# Reading the Interface on a Nucleoid-Associated Protein, One Substitution at a Time

The target is the nucleoid-associated protein DCK95_05025 from Anaerolineae, and the binder is an antibody Fv.

Target sequence: MARGQKGLMDSENLMGQMREMQEHLKVAQKELEKEEISADVRGGAIKITFTGAQECKSVEIDPELLKTLDAAALEGLMMDVINKGLDRVRKHTMKKLGPISGMGR

Starting binder, heavy then light chain: VH: DVKLVESGGGLVKLGGSLKLSCAASGFTFKERRMSWVRQTPEKRLELVATIYRKGSPPYHPDTMKGRFTISRDNAKNTLYLQMSSLKSEDTALYYCARYGEGYTVPLAYWGQGTTLTVSS VL: DVVMTQTPLSLPVSLGDPASISCRSSQSLLDSDGDTYLHWYLQKPGQSPKLLIYKVSERYSGVPDKFSGSGSGTDFTLKISRVEAEDQGVYFCSQYSDDLTTFGGGTKLEIK

Predicted structure:
Amino acid sequence: MARGQKGLMDSENLMGQMREMQEHLKVAQKELEKEEISADVRGGAIKITFTGAQECKSVEIDPELLKTLDAAALEGLMMDVINKGLDRVRKHTMKKLGPISGMGR
Amino acid sequence: DVKLVESGGGLVKLGGSLKLSCAASGFTFKERRMSWVRQTPEKRLELVATIYRKGSPPYHPDTMKGRFTISRDNAKNTLYLQMSSLKSEDTALYYCARYGEGYTVPLAYWGQGTTLTVSS
Amino acid sequence: DVVMTQTPLSLPVSLGDPASISCRSSQSLLDSDGDTYLHWYLQKPGQSPKLLIYKVSERYSGVPDKFSGSGSGTDFTLKISRVEAEDQGVYFCSQYSDDLTTFGGGTKLEIK
């Protein structure tokens, strides 16, 4: 009887801790969906913006830049800025979610 | 000729709010990146905010984030800076500035500035 | 943040002599696109800043060829071949990286 009640209380305590962690992760992920993370190349002439959930929100290209580029040059710059932006999103996401998911120290 | 005229500066109490305006003419306003740059009494220049021509979010340095909001009204050719929770270190001459012609030319056109003084 | 350090803070120069102003950044300004977004401004007394040089060495429209810029990485120089009274004022370097423009503390050039 005492062992069964003690074991039940330990299980309920663990479930409570897991629910609390899941709530914190849910809140943090909702915050990430609202956050905007940008990267640029060519001094801001090409700018890309992602959400913390890795959705591309905008791409902005200075029209004057297009007058000086062929397709190959633009493709290179776009790949550069996309990868720069995705890297920033991944680093930001790790900073936000890493402490919560690794709370087991 | 490109012309930028700032207005709306004045004396404001600590914690107060103020909205600056910049009237732009001589160019197609809606197609240009615009910035606010301030000059402190010590003559240091600091970027305050940048607004882009289309869907890119405005930029604010961390020290201004949440307190300052840049906006534009393309129909009125006007740039704005809404400032709130003002601190003594916000005392400065505020310039409206436009990026130059070409994709990598930085801020090339500056107004005369409008002065904000934050007092206790 | 990228810190920009200018030397000297004050530069007295004889009329007609050359002048040289140094700007150093806390990290390399070479961008992933191969360009360096290091710029120079002059603020004459009672005026707003005016762009002189952009991307290290490119003279902005209407800037006389007595102004030249050079440098790479973290070390940059603005040279004035012959200083005239109209060149007096405060010279600022600036950099652009990741939406943020930061400025040097300024160098005041005066005719002595």

Every structure and every effect described here is computed from modelled interfaces; none has been measured at the bench. Binder residues carry the prefix H: or L: and are numbered sequentially along each chain; residues without a prefix belong to the target.

## Around the target's R42 and K47

Step 1 makes two heavy-chain substitutions: P to N at position 57 and Y to G at position 103. H:P57, in the second loop, packs against E36 and T49. H:Y103, in the third loop, hydrogen-bonds R42 and lies against R42, D62, L65 and T68. The pair yields a binder predicted to grip the target more firmly than the starting design, and it becomes the template. H:N57 now hydrogen-bonds S58 and, through its backbone, K47, while H:G103 makes only slight contact. Asparagine's polar side chain probably suits this spot better than proline's, but nothing here separates its effect from that of the glycine.

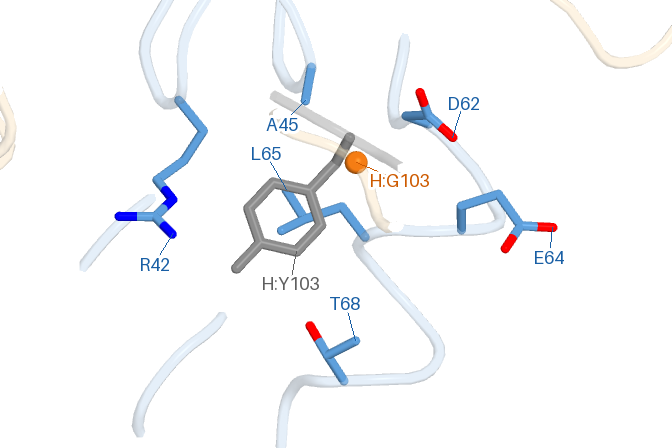
Close-up of H: Y to G at position 103, with the old side chain in gray, the new residue in orange and the target's R42, A45, D62, E64, L65 and T68 in blue. Here and below, any dashes link polar atoms that lie close in one sampled model; the discussion ignores those that don't recur across predictions.

Step 2 moves to the light chain, with Y to A at position 37 and D to T at position 99. L:Y37, in the first loop, packs on R42 and G43 and hydrogen-bonds the backbone of G43. L:D99, in the third loop, forms a salt bridge with K47, although D40, also acidic, is close by. With both tried together, binding to the target drops, per model, and the template stays. L:A37 has no steady contact, and L:T99 keeps only a backbone hydrogen bond to D40. Threonine carries no charge to pair with K47, which may be part of the loss.

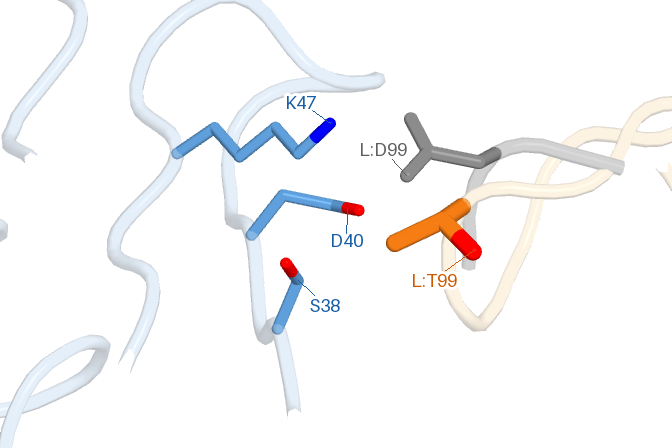
Close-up of L: D to T at position 99, with the target's S38, D40 and K47.

Step 3 combines H: E to Y at position 101 with L: Y to S at position 37. H:E101, in the third heavy loop, only grazes E64; L:Y37 has the contacts with R42 and G43 already described. With both in place, the binder is predicted to underperform the template by a wide margin, so the template is kept. H:Y101 does pack on E64, but L:S37 merely brushes G43. Serine is probably too small to replace the tyrosine ring, though the two changes are not tested apart.

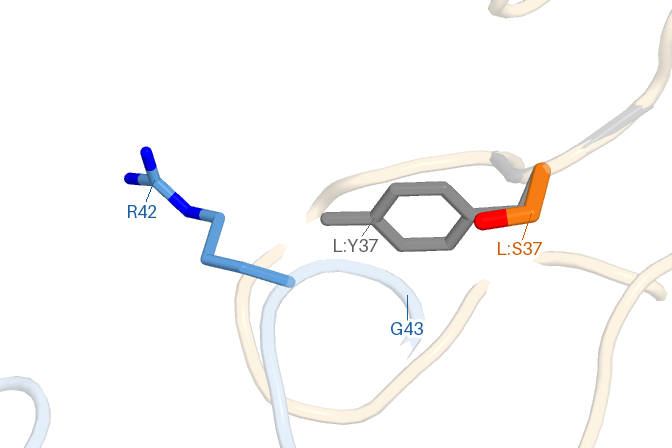
Close-up of L: Y to S at position 37, with the target's R42 and G43.

Step 4 pairs H: N to A at position 57 with L: Y to F at position 60. H:N57 hydrogen-bonds S58 and K47, while L:Y60, in the second light loop, has no steady contact with the target. On the matter of this pair, predicted binding suffers, and the template is unchanged. H:A57 touches nothing steadily, and L:F60 is as remote as the tyrosine was. Alanine's side chain cannot hydrogen-bond, so the contacts point toward position 57 without proving it.

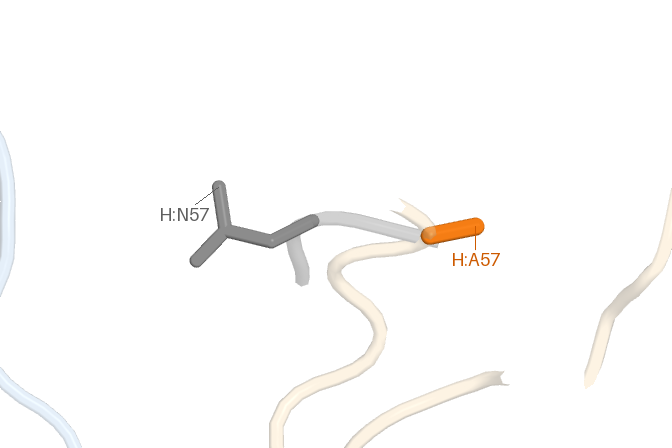
Close-up of H: N to A at position 57, with the old binder laid onto the new pose and no target residue close enough to be drawn.

## The target's D40 and the G43–G44 loop

Step 5 makes two light-chain substitutions, D to Q at position 33 and Y to S at position 96. L:D33, in the first loop, packs on V41 and R42 and hydrogen-bonds the backbone of R42. L:Y96, in the third loop, hydrogen-bonds D40 and packs on D40, G43 and G44. When both are applied, contact with the target should weaken, and the template stands. L:Q33 turns to L77 and D80, and L:S96 has only a light touch on G43. The small serine probably cannot cover the surface that tyrosine does, but the glutamine may contribute to the loss as well.

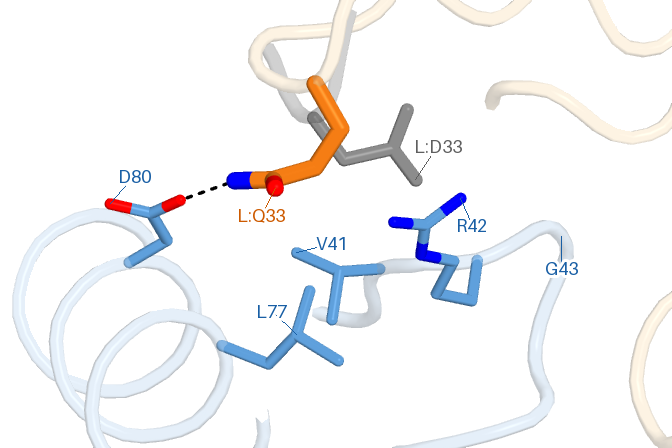
Close-up of L: D to Q at position 33, with the target's V41, R42, G43, L77 and D80.

Step 6 joins H: R to Y at position 33 with L: Y to T at position 96. H:R33, in the first heavy loop, hydrogen-bonds the backbone of G43 and G44 and packs on G44. L:Y96 covers the same two glycines and D40. Of the two, the template and this variant, the better predicted binder is the template, by a large margin. The model does not settle on a reliable placement for the variant, so its contacts cannot be read and the cause stays open.

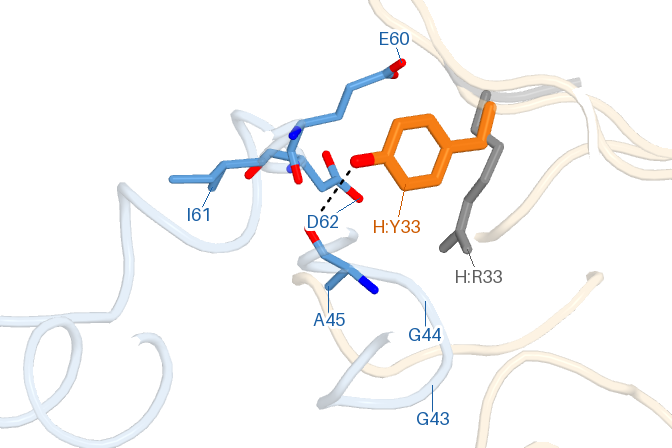
Close-up of H: R to Y at position 33, with the target's G43, G44, A45, E60, I61 and D62.

Step 7 tests H: Y to F at position 52 and L: Y to K at position 96. H:Y52, in the second heavy loop, packs on K47 and E60 and hydrogen-bonds the backbone of G44; L:Y96 is in its usual place against D40, G43 and G44. Together they yield a binder predicted to grip the target less firmly than the template, which is retained. H:F52 keeps its packing but, without a hydroxyl, loses the hydrogen bond. L:K96 gains a salt bridge with D40 yet packs only on G43, so in this pairing the added charge does not make up for what is lost.

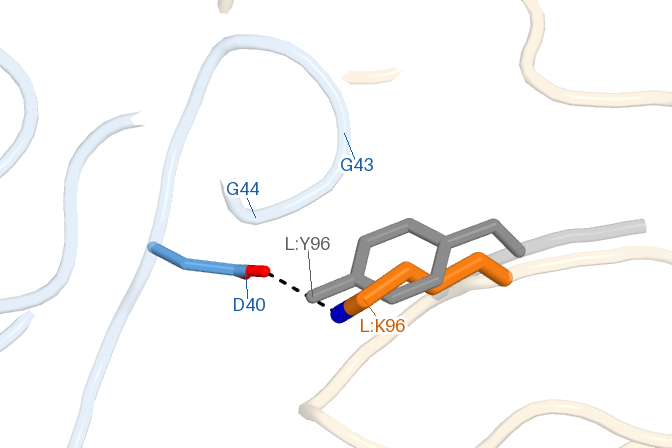
Close-up of L: Y to K at position 96, with the target's D40, G43 and G44.

Step 8 changes the heavy chain twice, R to G at position 33 and N to H at position 57. H:R33 holds the backbone of G43 and G44, and H:N57 hydrogen-bonds K47 and S58. Binding to the target drops sharply, per model, and the template remains. H:G33 has no side chain and makes no steady contact. H:H57 swings its contacts to E36 and T49, and the salt bridge between H:R53 and E60 also disappears. Losing the arginine is a plausible cause, but the histidine cannot be excluded.

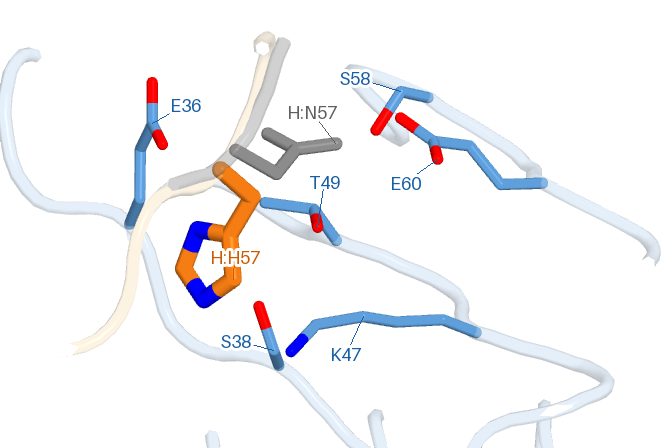
Close-up of H: N to H at position 57, with the target's E36, S38, K47, T49, S58 and E60.

## Heavy-chain loops and light-chain tyrosines

Step 9 again makes two heavy-chain substitutions, P to T at position 58 and Y to P at position 99. Neither H:P58, in the second loop, nor H:Y99, in the third, has steady contact with the target. With both in place, the binder is predicted to outperform the template, and it becomes the new one. The new residues do not touch the target either. Elsewhere, H:R33 gains a salt bridge with D62 and H:N57 hydrogen-bonds K47, while H:R32 loses its salt bridge with E64 and H:N57 its bond to S58. This mixed exchange does not explain the gain, and the two substitutions are not separated.

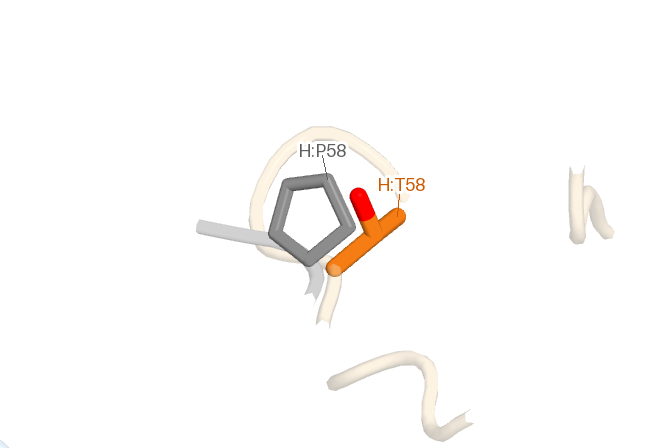
Close-up of H: P to T at position 58, with no target residue close enough to be drawn.

Step 10 combines H: N to S at position 57 with H: T to W at position 104. H:N57 now hydrogen-bonds and packs on K47; H:T104, in the third loop, packs on R42. On this pair, predicted binding suffers, and the template holds. H:S57 keeps the hydrogen bond but not the packing, perhaps because serine is shorter. H:W104 still packs on R42, so its much larger ring system brings no new partner, and a backbone hydrogen bond from H:G102 to E64 is lost.

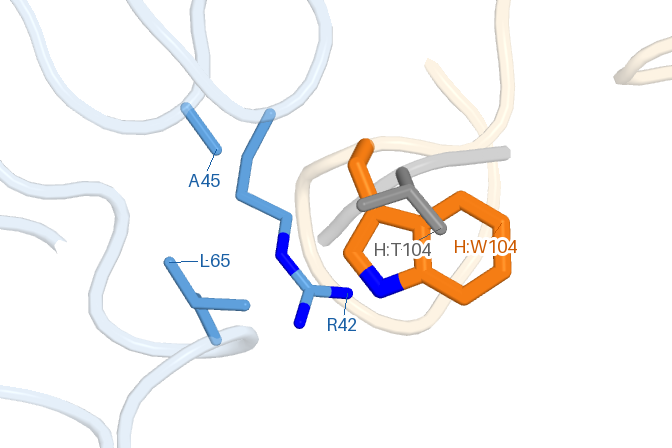
Close-up of H: T to W at position 104, with the target's R42, A45 and L65.

Step 11 introduces H: G to R at position 103 and L: D to Y at position 99. H:G103 lies lightly against R42, A45, D62, E64 and L65, and L:D99 packs on K47 and forms a salt bridge with it. When both are applied, contact with the target should weaken severely, and the template stays. The modelled placement is again too uncertain for contacts to be read. Tyrosine could not keep the salt bridge with K47, but the bulky arginine may matter just as much.

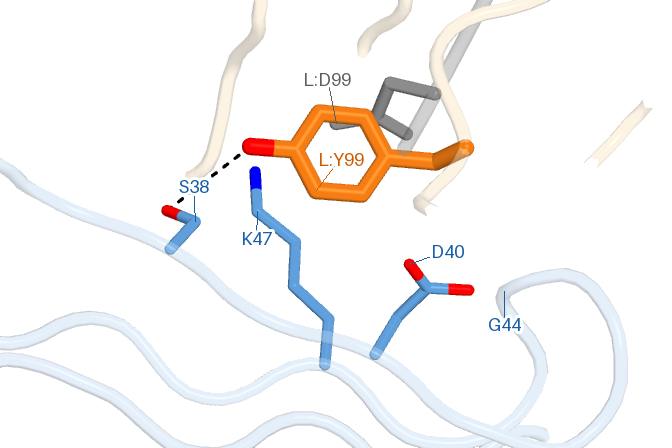
Close-up of L: D to Y at position 99, with the target's S38, D40, G44 and K47.

Step 12 alters both light-chain tyrosines, Y to G at position 37 and Y to F at position 96. L:Y37 rests on R42 and G43, and L:Y96 on D40, G43 and G44, each with a hydrogen bond. Of the template and this variant, the template is much the better binder by prediction. L:G37 loses all steady contact. L:F96 keeps the packing but not the hydrogen bond to D40, as expected without a hydroxyl. How much each change costs is unresolved.

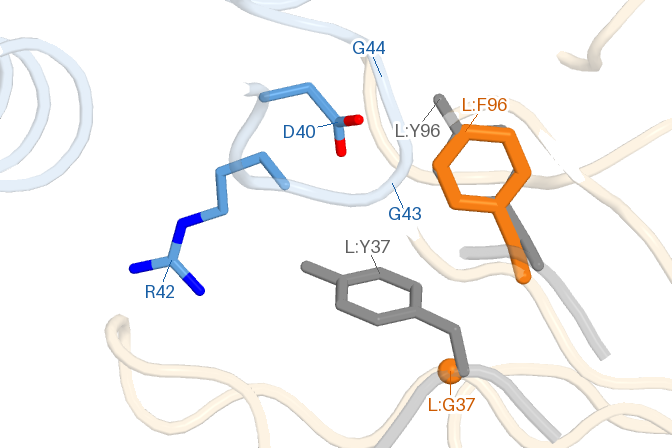
Close-up of L: Y to F at position 96 and L: Y to G at position 37, with the target's D40, R42, G43 and G44.

## The charged residues on both sides

Step 13 places R to L at position 32 and Y to D at position 52 in the heavy chain. H:R32, in the first loop, forms a salt bridge with D62; H:Y52 packs on K47 and E60. The pair yields a binder predicted to grip the target far less firmly than the template, which is kept. H:L32 has no steady contact, and H:D52 sits against E60 without packing on K47. Both changes run against the target's local negative charge: one removes a positive partner, the other adds a negative neighbor.

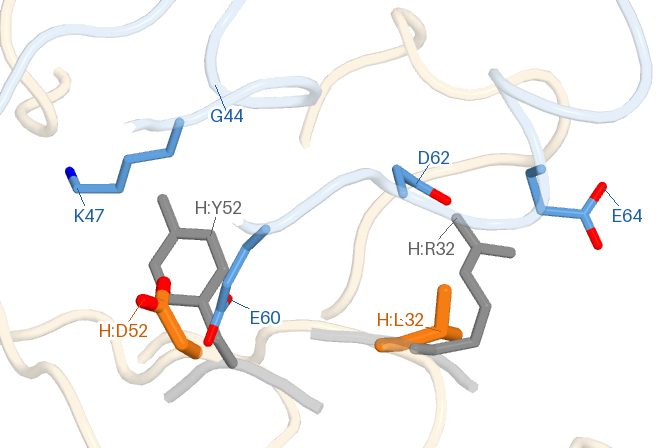
Close-up of H: Y to D at position 52 and H: R to L at position 32, with the target's G44, K47, E60, D62 and E64.

Step 14 tries S to E at position 32 and D to E at position 99 in the light chain. L:S32 hydrogen-bonds D80 and K84, and L:D99 packs on and pairs with K47. Binding to the target holds steady, per model, and the template is not replaced. L:E32 scarcely meets K84, but L:E99 keeps both the packing and the salt bridge, as its matching charge would allow.

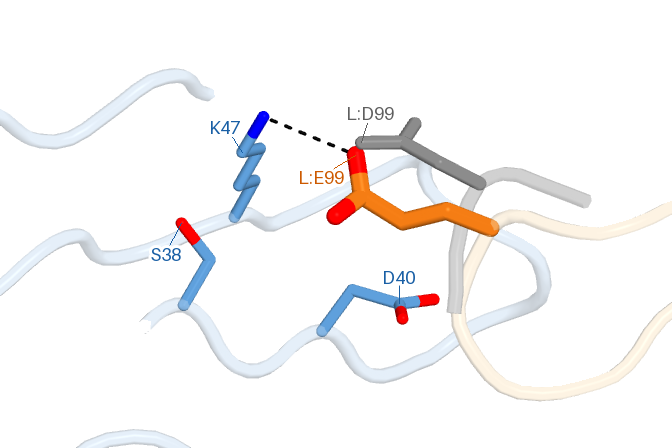
Close-up of L: D to E at position 99, with the target's S38, D40 and K47.

Step 15 brings D to E at position 31 and D to R at position 98, again in the light chain. L:D31 forms a salt bridge with K84; L:D98 forms one with R88 but also sits near the like-charged D40. With both in place, the binder is predicted to match the template, which carries on. L:E31 preserves its salt bridge. L:R98 packs on R88 despite their shared positive charge, and the contacts do not show why this costs so little.

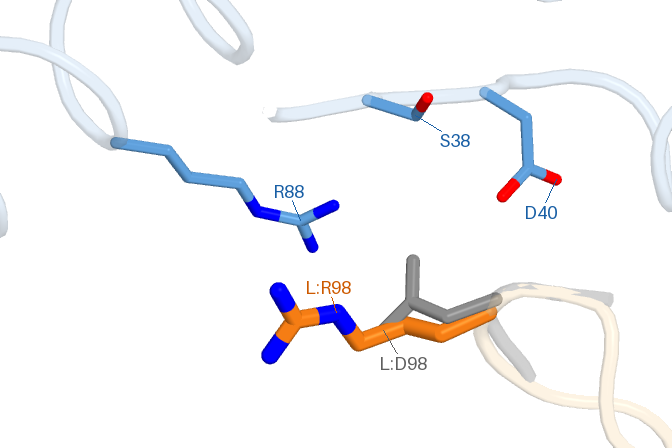
Close-up of L: D to R at position 98, with the target's S38, D40 and R88.

Step 16 pairs H: R to L at position 53 with L: D to F at position 33. H:R53, in the second heavy loop, packs on P63; L:D33 packs on V41 and R42 and hydrogen-bonds the backbone of R42. On this pair, predicted binding suffers badly, and the template is untouched. The binder takes a different pose, in which H:L53 meets M79 and L:F33 lies among S38, A39, D40, K47 and R88. Swapping two charged residues for nonpolar ones may favor that shift, but the contacts cannot say which matters more.

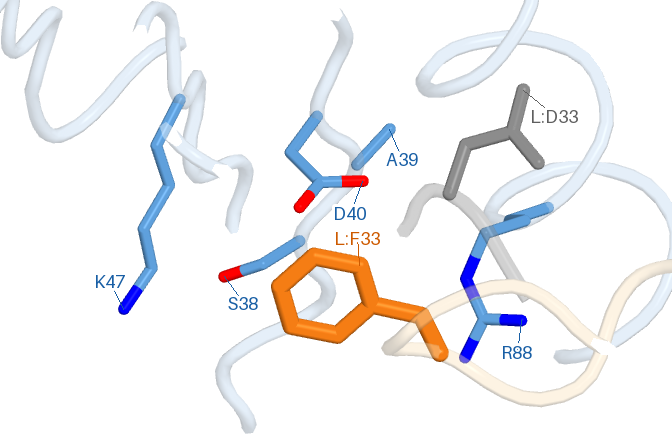
Close-up of L: D to F at position 33, with the old binder laid onto the new pose and the target's S38, A39, D40, K47 and R88.

Step 17 combines H: N to I at position 57 with L: Y to S at position 37. H:N57 hydrogen-bonds and packs on K47, and L:Y37 covers R42 and G43. When both are applied, contact with the target should weaken, and the template stays. H:I57 hardly reaches K47, and L:S37 does little more than graze G43. Isoleucine's nonpolar side chain cannot hydrogen-bond the lysine, which is one likely contributor.

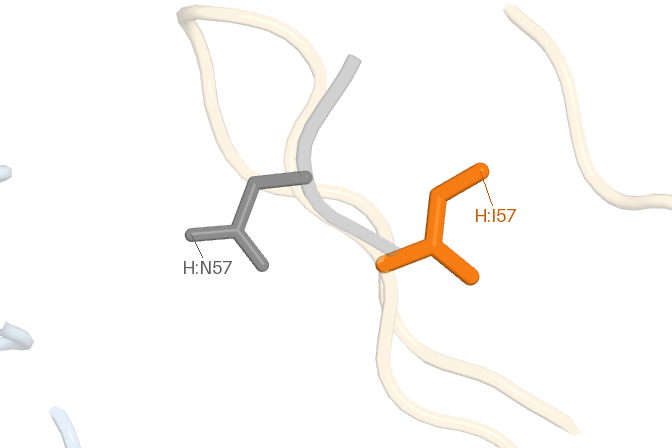
Close-up of H: N to I at position 57, with the old binder laid onto the new pose and no target residue close enough to be drawn.

## What this target wants from a binder

The overall best is the template set at step 9, predicted to bind far better than the starting design. It carries four heavy-chain substitutions: P to N at position 57, P to T at position 58, Y to P at position 99 and Y to G at position 103.

Best design, heavy then light chain: VH: DVKLVESGGGLVKLGGSLKLSCAASGFTFKERRMSWVRQTPEKRLELVATIYRKGSNTYHPDTMKGRFTISRDNAKNTLYLQMSSLKSEDTALYYCARPGEGGTVPLAYWGQGTTLTVSS VL: DVVMTQTPLSLPVSLGDPASISCRSSQSLLDSDGDTYLHWYLQKPGQSPKLLIYKVSERYSGVPDKFSGSGSGTDFTLKISRVEAEDQGVYFCSQYSDDLTTFGGGTKLEIK

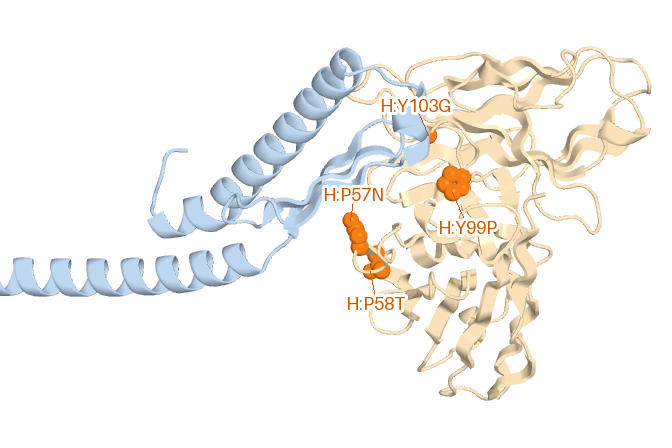
The whole final complex, target in pale blue and binder in pale orange, with the side chains that differ from the start as orange spheres.

Nearly all these lessons come from paired substitutions, so they are what the predictions favor, not isolated effects. Around R42, G43 and G44, they favor tyrosine at L:37 and L:96: every replacement tried there, small, charged or merely lacking the hydroxyl, belongs to a losing pair. They also favor arginine at H:33, tyrosine at H:52 and aspartate at L:33.

Charge should complement the target. Arginine at H:32 suits D62, and an acid at L:99 suits K47, where glutamate seems tolerated but threonine and tyrosine do not. An acid at L:31 suits K84. L:98 looks more permissive. Arginine at H:53 also seems worth keeping, though its only replacement came with another change and a shifted pose.

At H:57, asparagine is favored over alanine, histidine, serine and isoleucine, so a hydrogen bond alone may not be enough. Glycine at H:103 belongs to a winning pair and arginine there to a losing one, which hints that bulk is best avoided. The gain from H:58 and H:99 is a reminder that residues without target contact can matter for reasons the contacts do not reveal.